The surface this binder covers is a patch of strands and loops, mixing hydrophobic side chains with positively charged ones, on the FlgD/Vpr Ig-like domain-containing protein of a Poribacteria bacterium. The binder, a 69-residue miniprotein, meets it with two helices and its N-terminal tail. Every structure and binding outcome here is predicted by computation rather than measured.

The target: MQRAFTIKEIEYNQIPEGSRLLANYPNPFNPETWIPFEIDYQSEVVITIYDISGKPVRTIDIGFQHAGLYTSRTRAVYWDGKSDLGEQVASGIYFYSISAENSKSPFSATRRMVILK

The starting binder, our first lead: QNSPAEDLKQLAALKEWFKKEGKKKMSKKELKRWKKMIEAVYAGDPDMSPEVKKAAQAVVKILEELIAQ

## Round 1: Met48

Does M48D reduce the binder's affinity for the target? Yes, predicted affinity decreases. The binder's loop residue Met48 only grazes the target's Arg112, and aspartate finds no lasting partner. An opposite charge nearby does not guarantee a salt bridge.

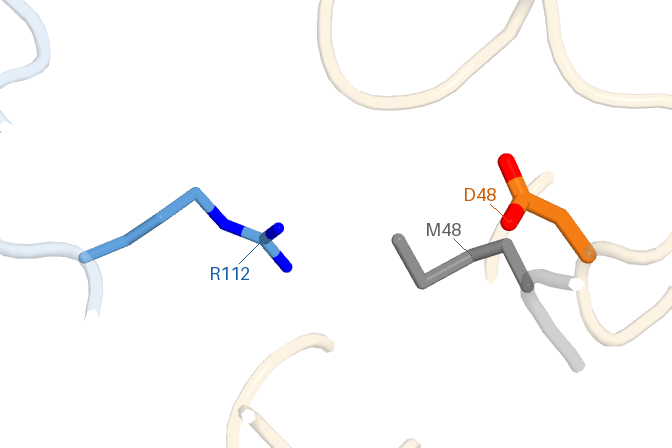
M48D beside the target's Arg112, with the old side chain gray, the new one orange and target residues blue. Throughout, dashed lines are the polar contacts of just the one model drawn; the description keeps to bonds found in a majority of the models.

## Round 2: Leu14

Is it true that L14E would leave binding unaffected? No, predicted binding drops sharply. Leu14, on the binder's first helix, rests against the target's Val114 and Leu116; with glutamate, the binder cannot be placed reliably. Burying a charge against these hydrophobic residues is probably costly.

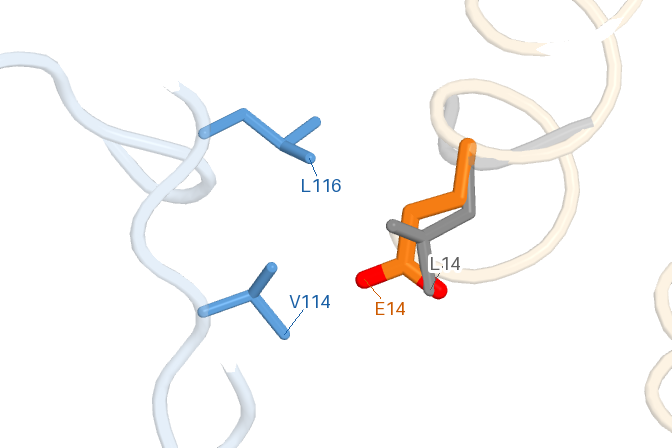
L14E laid onto the earlier design's pose, by the target's Val114 and Leu116.

## Round 3: Asp7

If D7E were made, would binding suffer? Yes, it is predicted to. Both acids form a salt bridge from the first helix to the target's Arg112, but the binder's Gln10 shifts from the target's Asn27 to Val114. The longer side chain may nudge the helix out of its fit.

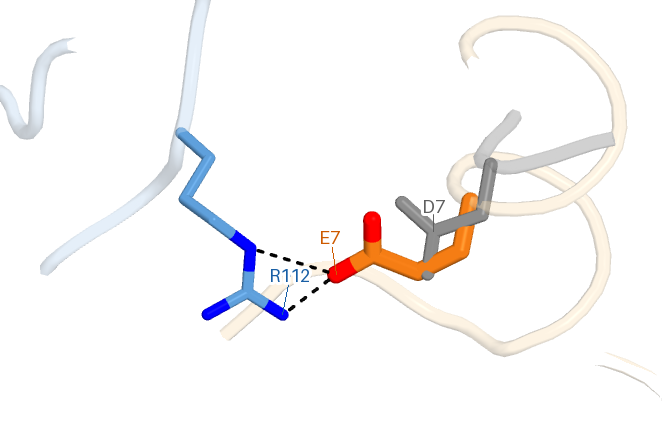
D7E with the target's Arg112.

## Round 4: Glu6

Following E6R, how does the binder compare with the current lead? It is predicted to bind far worse. The binder's Glu6, on the first helix, forms a salt bridge with the target's Arg111. Arginine presumably turns attraction into repulsion, and no dependable complex emerges.

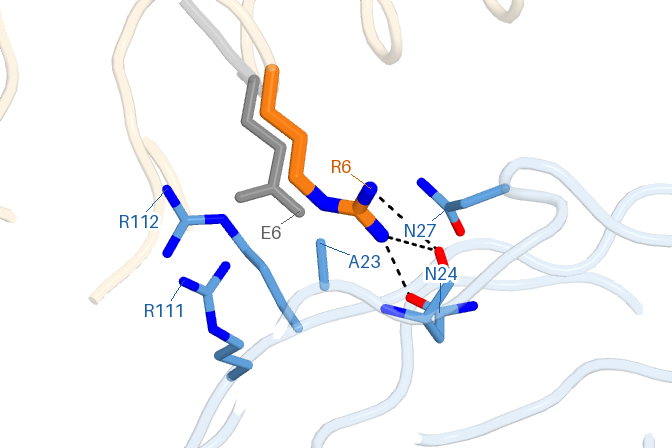
E6R among the target's Asn27, Arg111 and Arg112.

## Round 5: Arg33

How does R33L alter recognition of the target? Predicted recognition worsens. From the binder's second helix, Arg33 donates a hydrogen bond to the target's backbone at Ser91. Leucine's side chain has no donor and keeps no regular contact, which likely explains the loss.

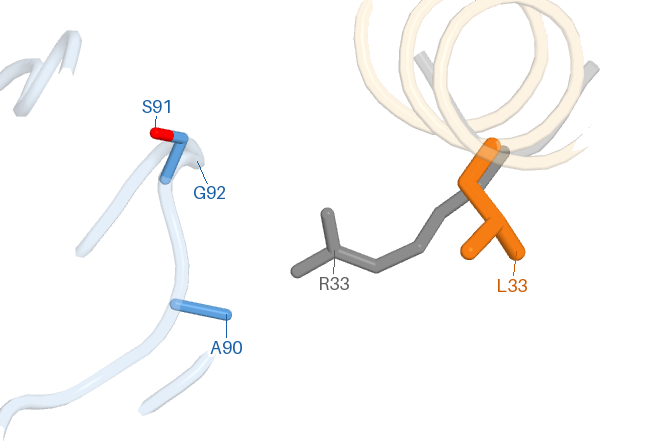
R33L near the target's Ala90, Ser91 and Gly92.

## Round 6: Gln1

Does the Q1V variant outperform the current lead? No, they are predicted to bind alike. The binder's first residue hydrogen-bonds to the target's Thr110 backbone to backbone, which valine can also do. With nothing gained, glutamine stays.

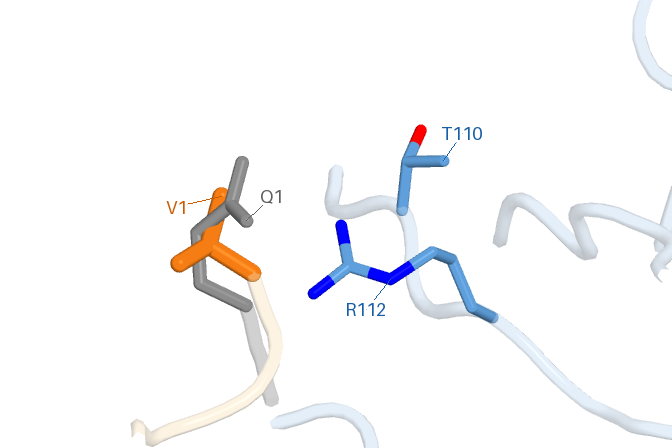
Q1V with the target's Thr110 and Arg112.

## Round 7: Gln1 and Lys25

Do Q1E and K25V together reduce affinity? Yes, computed affinity falls. The binder's Glu1 keeps the backbone bond to the target's Thr110, and position 25, on the first helix, has no steady partner either way. The binder's Gln10 slips off the target's Asn27, but we cannot say which replacement is responsible.

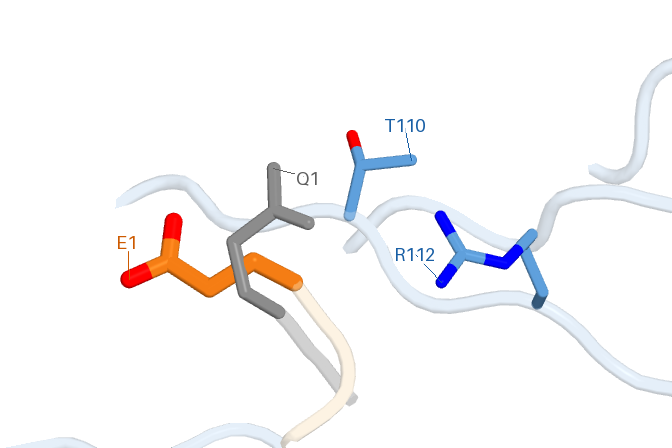
Q1E with the target's Thr110 and Arg112.

## Round 8: Val41

Would V41E leave binding unaffected? No, binding is expected to fall steeply. Val41, on the binder's second helix, sits against the target's Ile93, while the variant has no trustworthy docked position. Isoleucine offers a carboxylate nothing in exchange for lost water, a likely cause.

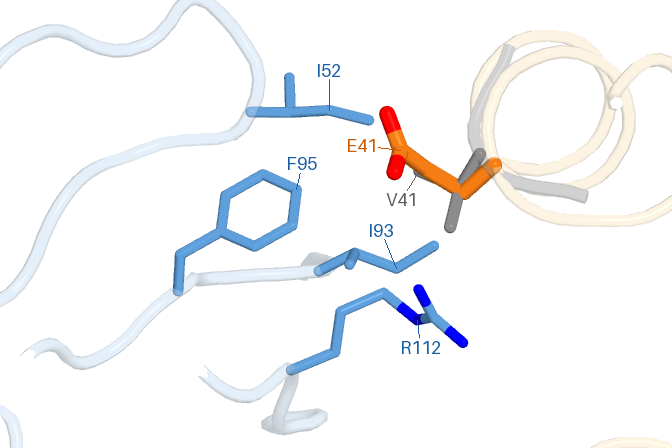
V41E near the target's Ile52, Ile93 and Phe95.

## Round 9: Glu6 and Tyr42

If E6K and Y42V were made, would binding suffer? Yes, severely, the prediction says, and the binder's placement becomes uncertain. Lysine reverses the charge facing the target's Arg111, while valine shortens a second-helix residue that only brushes the target's Ile93 and Arg112. Round 4 makes the reversal the likelier cause, though it is not isolated here.

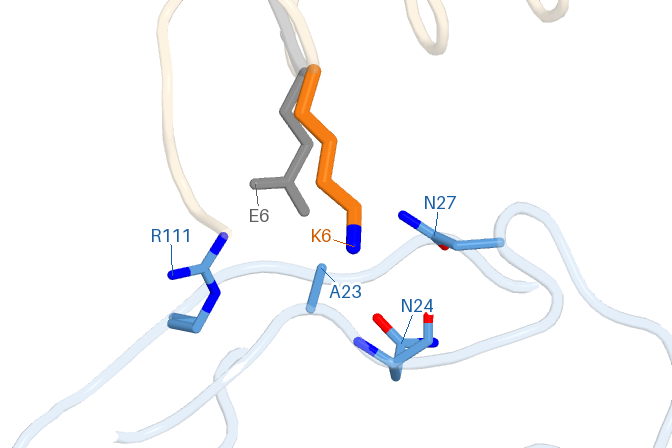
E6K laid onto the earlier design's pose, by the target's Asn27 and Arg111.

## Round 10: Glu6

After E6Y, how does the binder compare with the current lead? Its modelled binding is much worse. Tyrosine cannot replace the salt bridge to the target's Arg111, and no convincing arrangement appears. Since tyrosine is neutral, repulsion seems not to be the whole story.

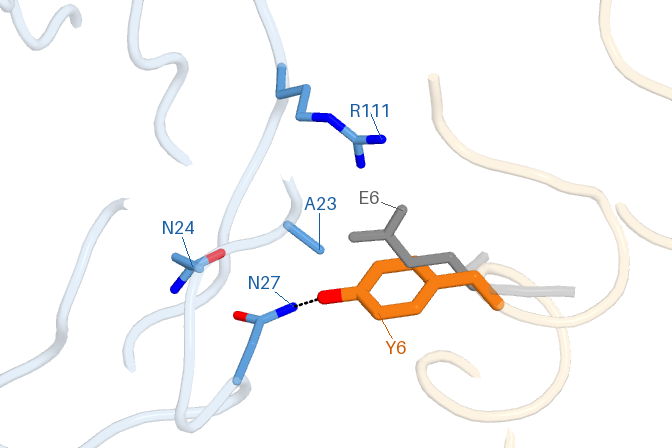
E6Y among the target's Ala23, Asn27 and Arg111.

## Round 11: Glu6

What does E6L do to recognition? Predicted recognition worsens greatly. In place of the salt bridge, leucine merely skims the target's Ala23, Asn27 and Arg111. It is close to glutamate in size, so the missing negative charge looks like the common thread.

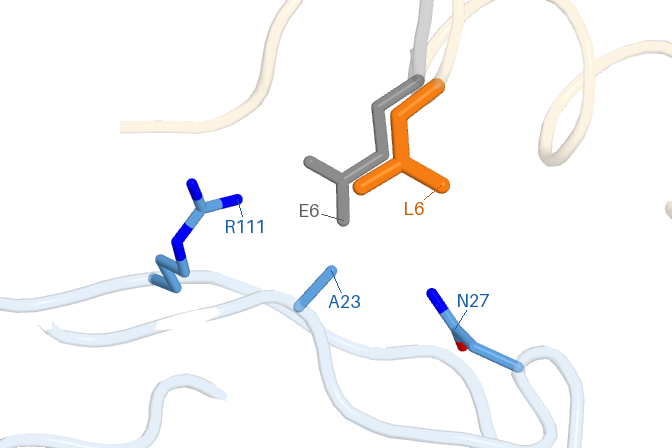
E6L with the target's Ala23, Asn27 and Arg111.

## Round 12: Met26

Does M26Y outperform the current lead, still the starting design? Yes, it is predicted to bind better. Met26, in a binder loop, has no stable hold on the target. Tyrosine lies against the target's Ser91 and hydrogen-bonds to the backbone of Lys117, its ring and hydroxyl apparently extending the interface. M26Y is carried forward.

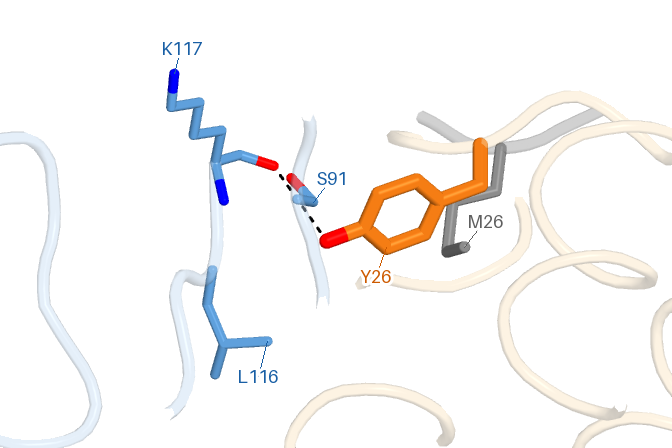
M26Y with the target's Ser91, Leu116 and Lys117.

## Round 13: Trp34

Does W34L reduce affinity? Yes, predicted affinity falls a long way. Trp34, on the binder's second helix, covers the target's Ser91, Gly92 and Leu116; leucine scarcely reaches the first two. The binder's Met37 gains contact with the target's Ile93, but in this sequence that seems poor compensation for the ring.

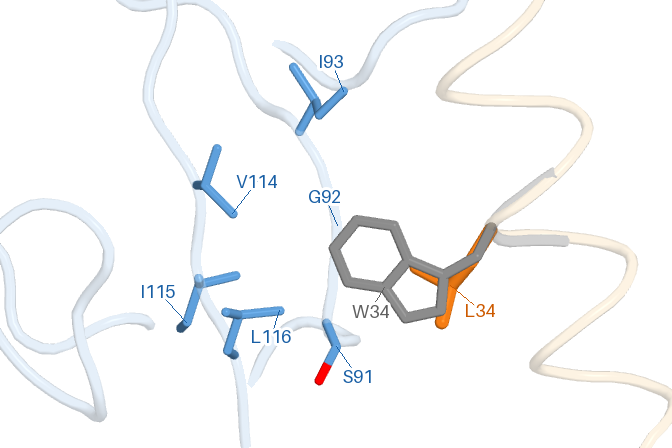
W34L by the target's Ser91, Gly92 and Leu116.

## Round 14: Glu6 and Gln10

Is it true that E6D with Q10F would leave binding unaffected? No, computed binding drops heavily. The binder's Asp6 still pairs with the target's Arg111. Along the same helix, phenylalanine trades glutamine's hydrogen bond to the target's Asn27 for contact with its Pro28 and Val114. The shorter acid, the lost bond or both could be responsible.

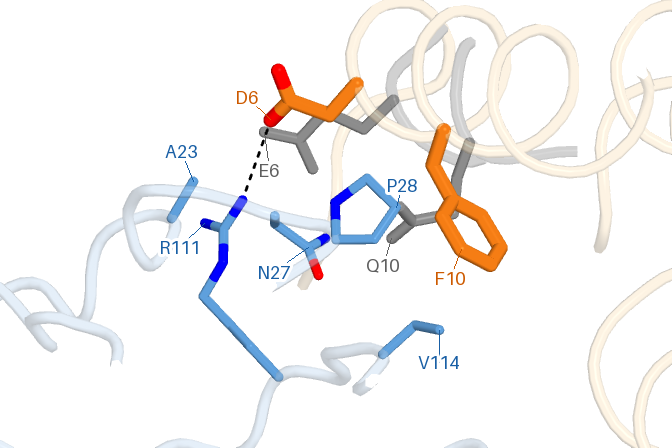
Q10F and E6D with the target's Asn27, Pro28, Arg111 and Val114.

## Round 15: Met37

If M37Q were made, would binding suffer? No, it is actually predicted to improve. Met37, on the binder's second helix, touches the target's Ile52 and Gly92. Glutamine stays against Ile52 and adds a hydrogen bond to the target's Ile93 backbone, while the binder's Gln10 picks up the target's Pro28. The amide plausibly satisfies an exposed polar group on the strand. M37Q joins the current lead.

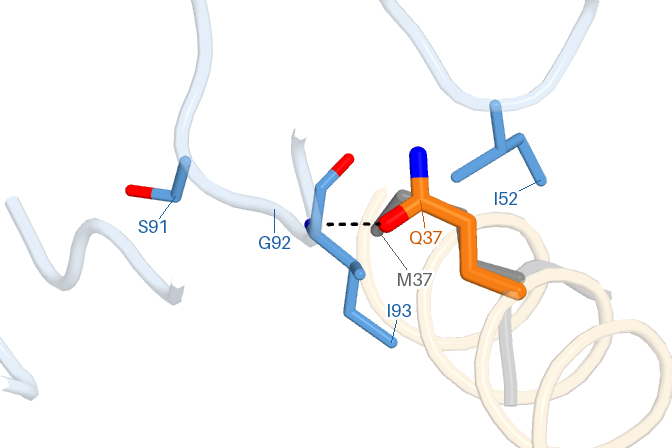
M37Q with the target's Ile52, Gly92 and Ile93.

## Round 16: Gln10 and Trp34

Following Q10T and W34L, how does the binder compare with the current lead? It is predicted to bind better, and both are kept. Threonine exchanges glutamine's packing against the target's Pro28 and Val114 for a hydrogen bond to its Asn27. Leucine retains only the target's Ser91 from tryptophan's footprint, and the binder's Tyr26 loses its contact with that serine.

Recall that W34L alone fares badly in round 13. The binder's Thr10, Gln37 or both may make the ring dispensable, though the contacts do not show how. A replacement's effect depends on the sequence around it.

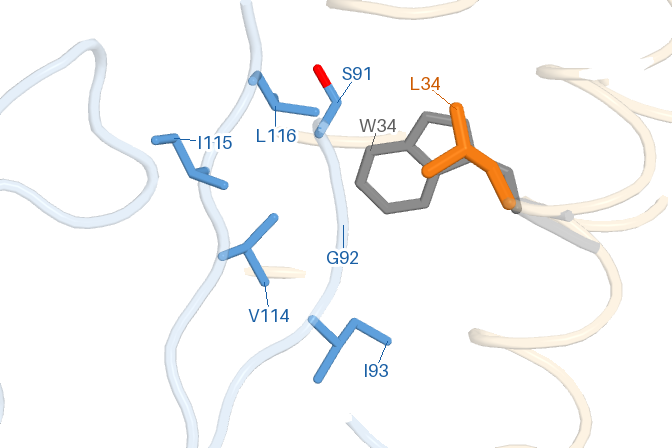
W34L near the target's Ser91, Gly92 and Leu116.

## Round 17: Gln1 and Leu34

How do Q1I and L34M alter recognition? Predicted recognition is essentially unchanged. Isoleucine keeps the backbone bond to the target's Thr110 and adds one to its Arg111, without evident benefit. Methionine, like leucine, leans on the target's Ser91. Neither is adopted.

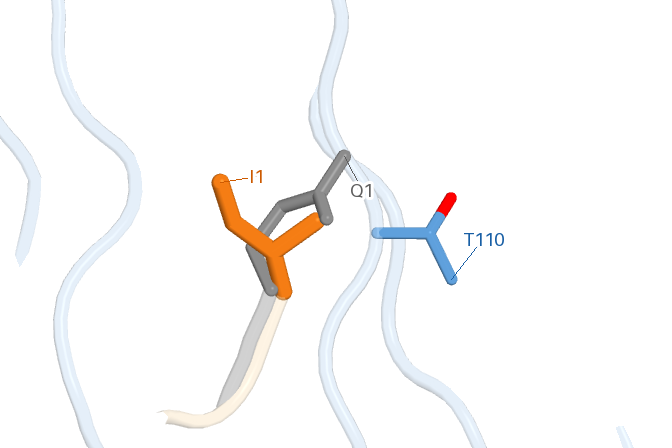
Q1I with the target's Thr110.

## Round 18: Ile38 and Tyr42

Does the variant with I38V and Y42F outperform the current lead? No, their modelled binding is alike, so the lead stands. On the second helix, either residue at 38 just brushes the target's Ile93. Phenylalanine keeps tyrosine's packing against Ile93 but loses the target's Arg112, suggesting that contact matters little.

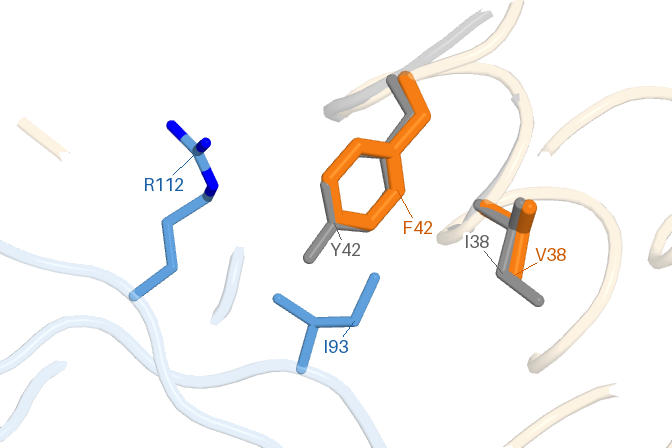
Y42F and I38V with the target's Ile93 and Arg112.

## Round 19: Glu6 and Leu14

Do E6A and L14Q reduce affinity? Yes, predicted affinity plunges, and no reliable binding mode remains. Alanine removes the salt bridge to the target's Arg111, and glutamine puts a polar group where leucine meets the target's Leu116. Earlier rounds suggest either could do harm.

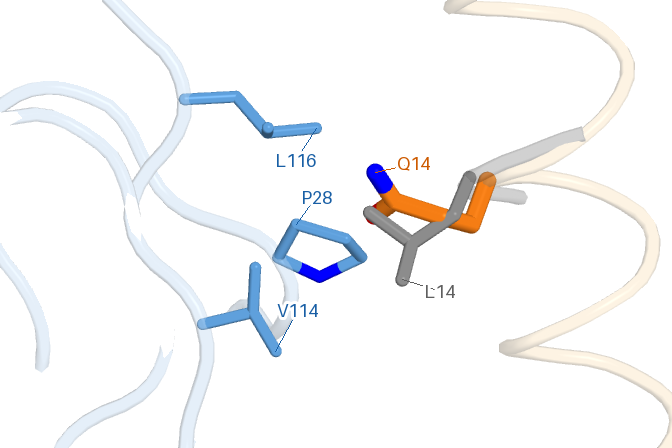
L14Q laid onto the earlier design's pose, by the target's Pro28, Val114 and Leu116.

## The resulting design

The best design is the lead from round 16, carrying Q10T, M26Y, W34L and M37Q. It is predicted to bind far better than the start, with a confidently modelled interface.

Its sequence: QNSPAEDLKTLAALKEWFKKEGKKKYSKKELKRLKKQIEAVYAGDPDMSPEVKKAAQAVVKILEELIAQ

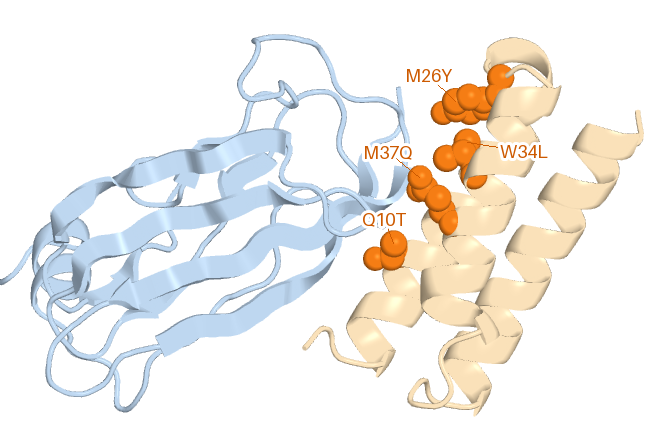
The final complex, target pale blue and binder pale orange, with side chains that differ from the start as orange spheres.

So what does this target want? The predictions favor acids facing its arginines: the binder's Glu6 above all, opposite Arg111, and aspartate rather than glutamate at 7, opposite Arg112. They favor hydrophobic side chains at binder positions 14 and 41, against the target's Leu116 and Ile93. They also favor side chains that hydrogen-bond to the target's backbone, as the binder's Tyr26, Arg33 and Gln37 do at Lys117, Ser91 and Ile93 respectively.

Binder position 1 appears more forgiving, since it bonds through its backbone, and 42 accepts phenylalanine alongside Val38. Leucine at 34 is favored only in the company of Thr10 and Gln37. What the predictions most discourage is removing the negative charge at 6, or introducing one at 14 or 41.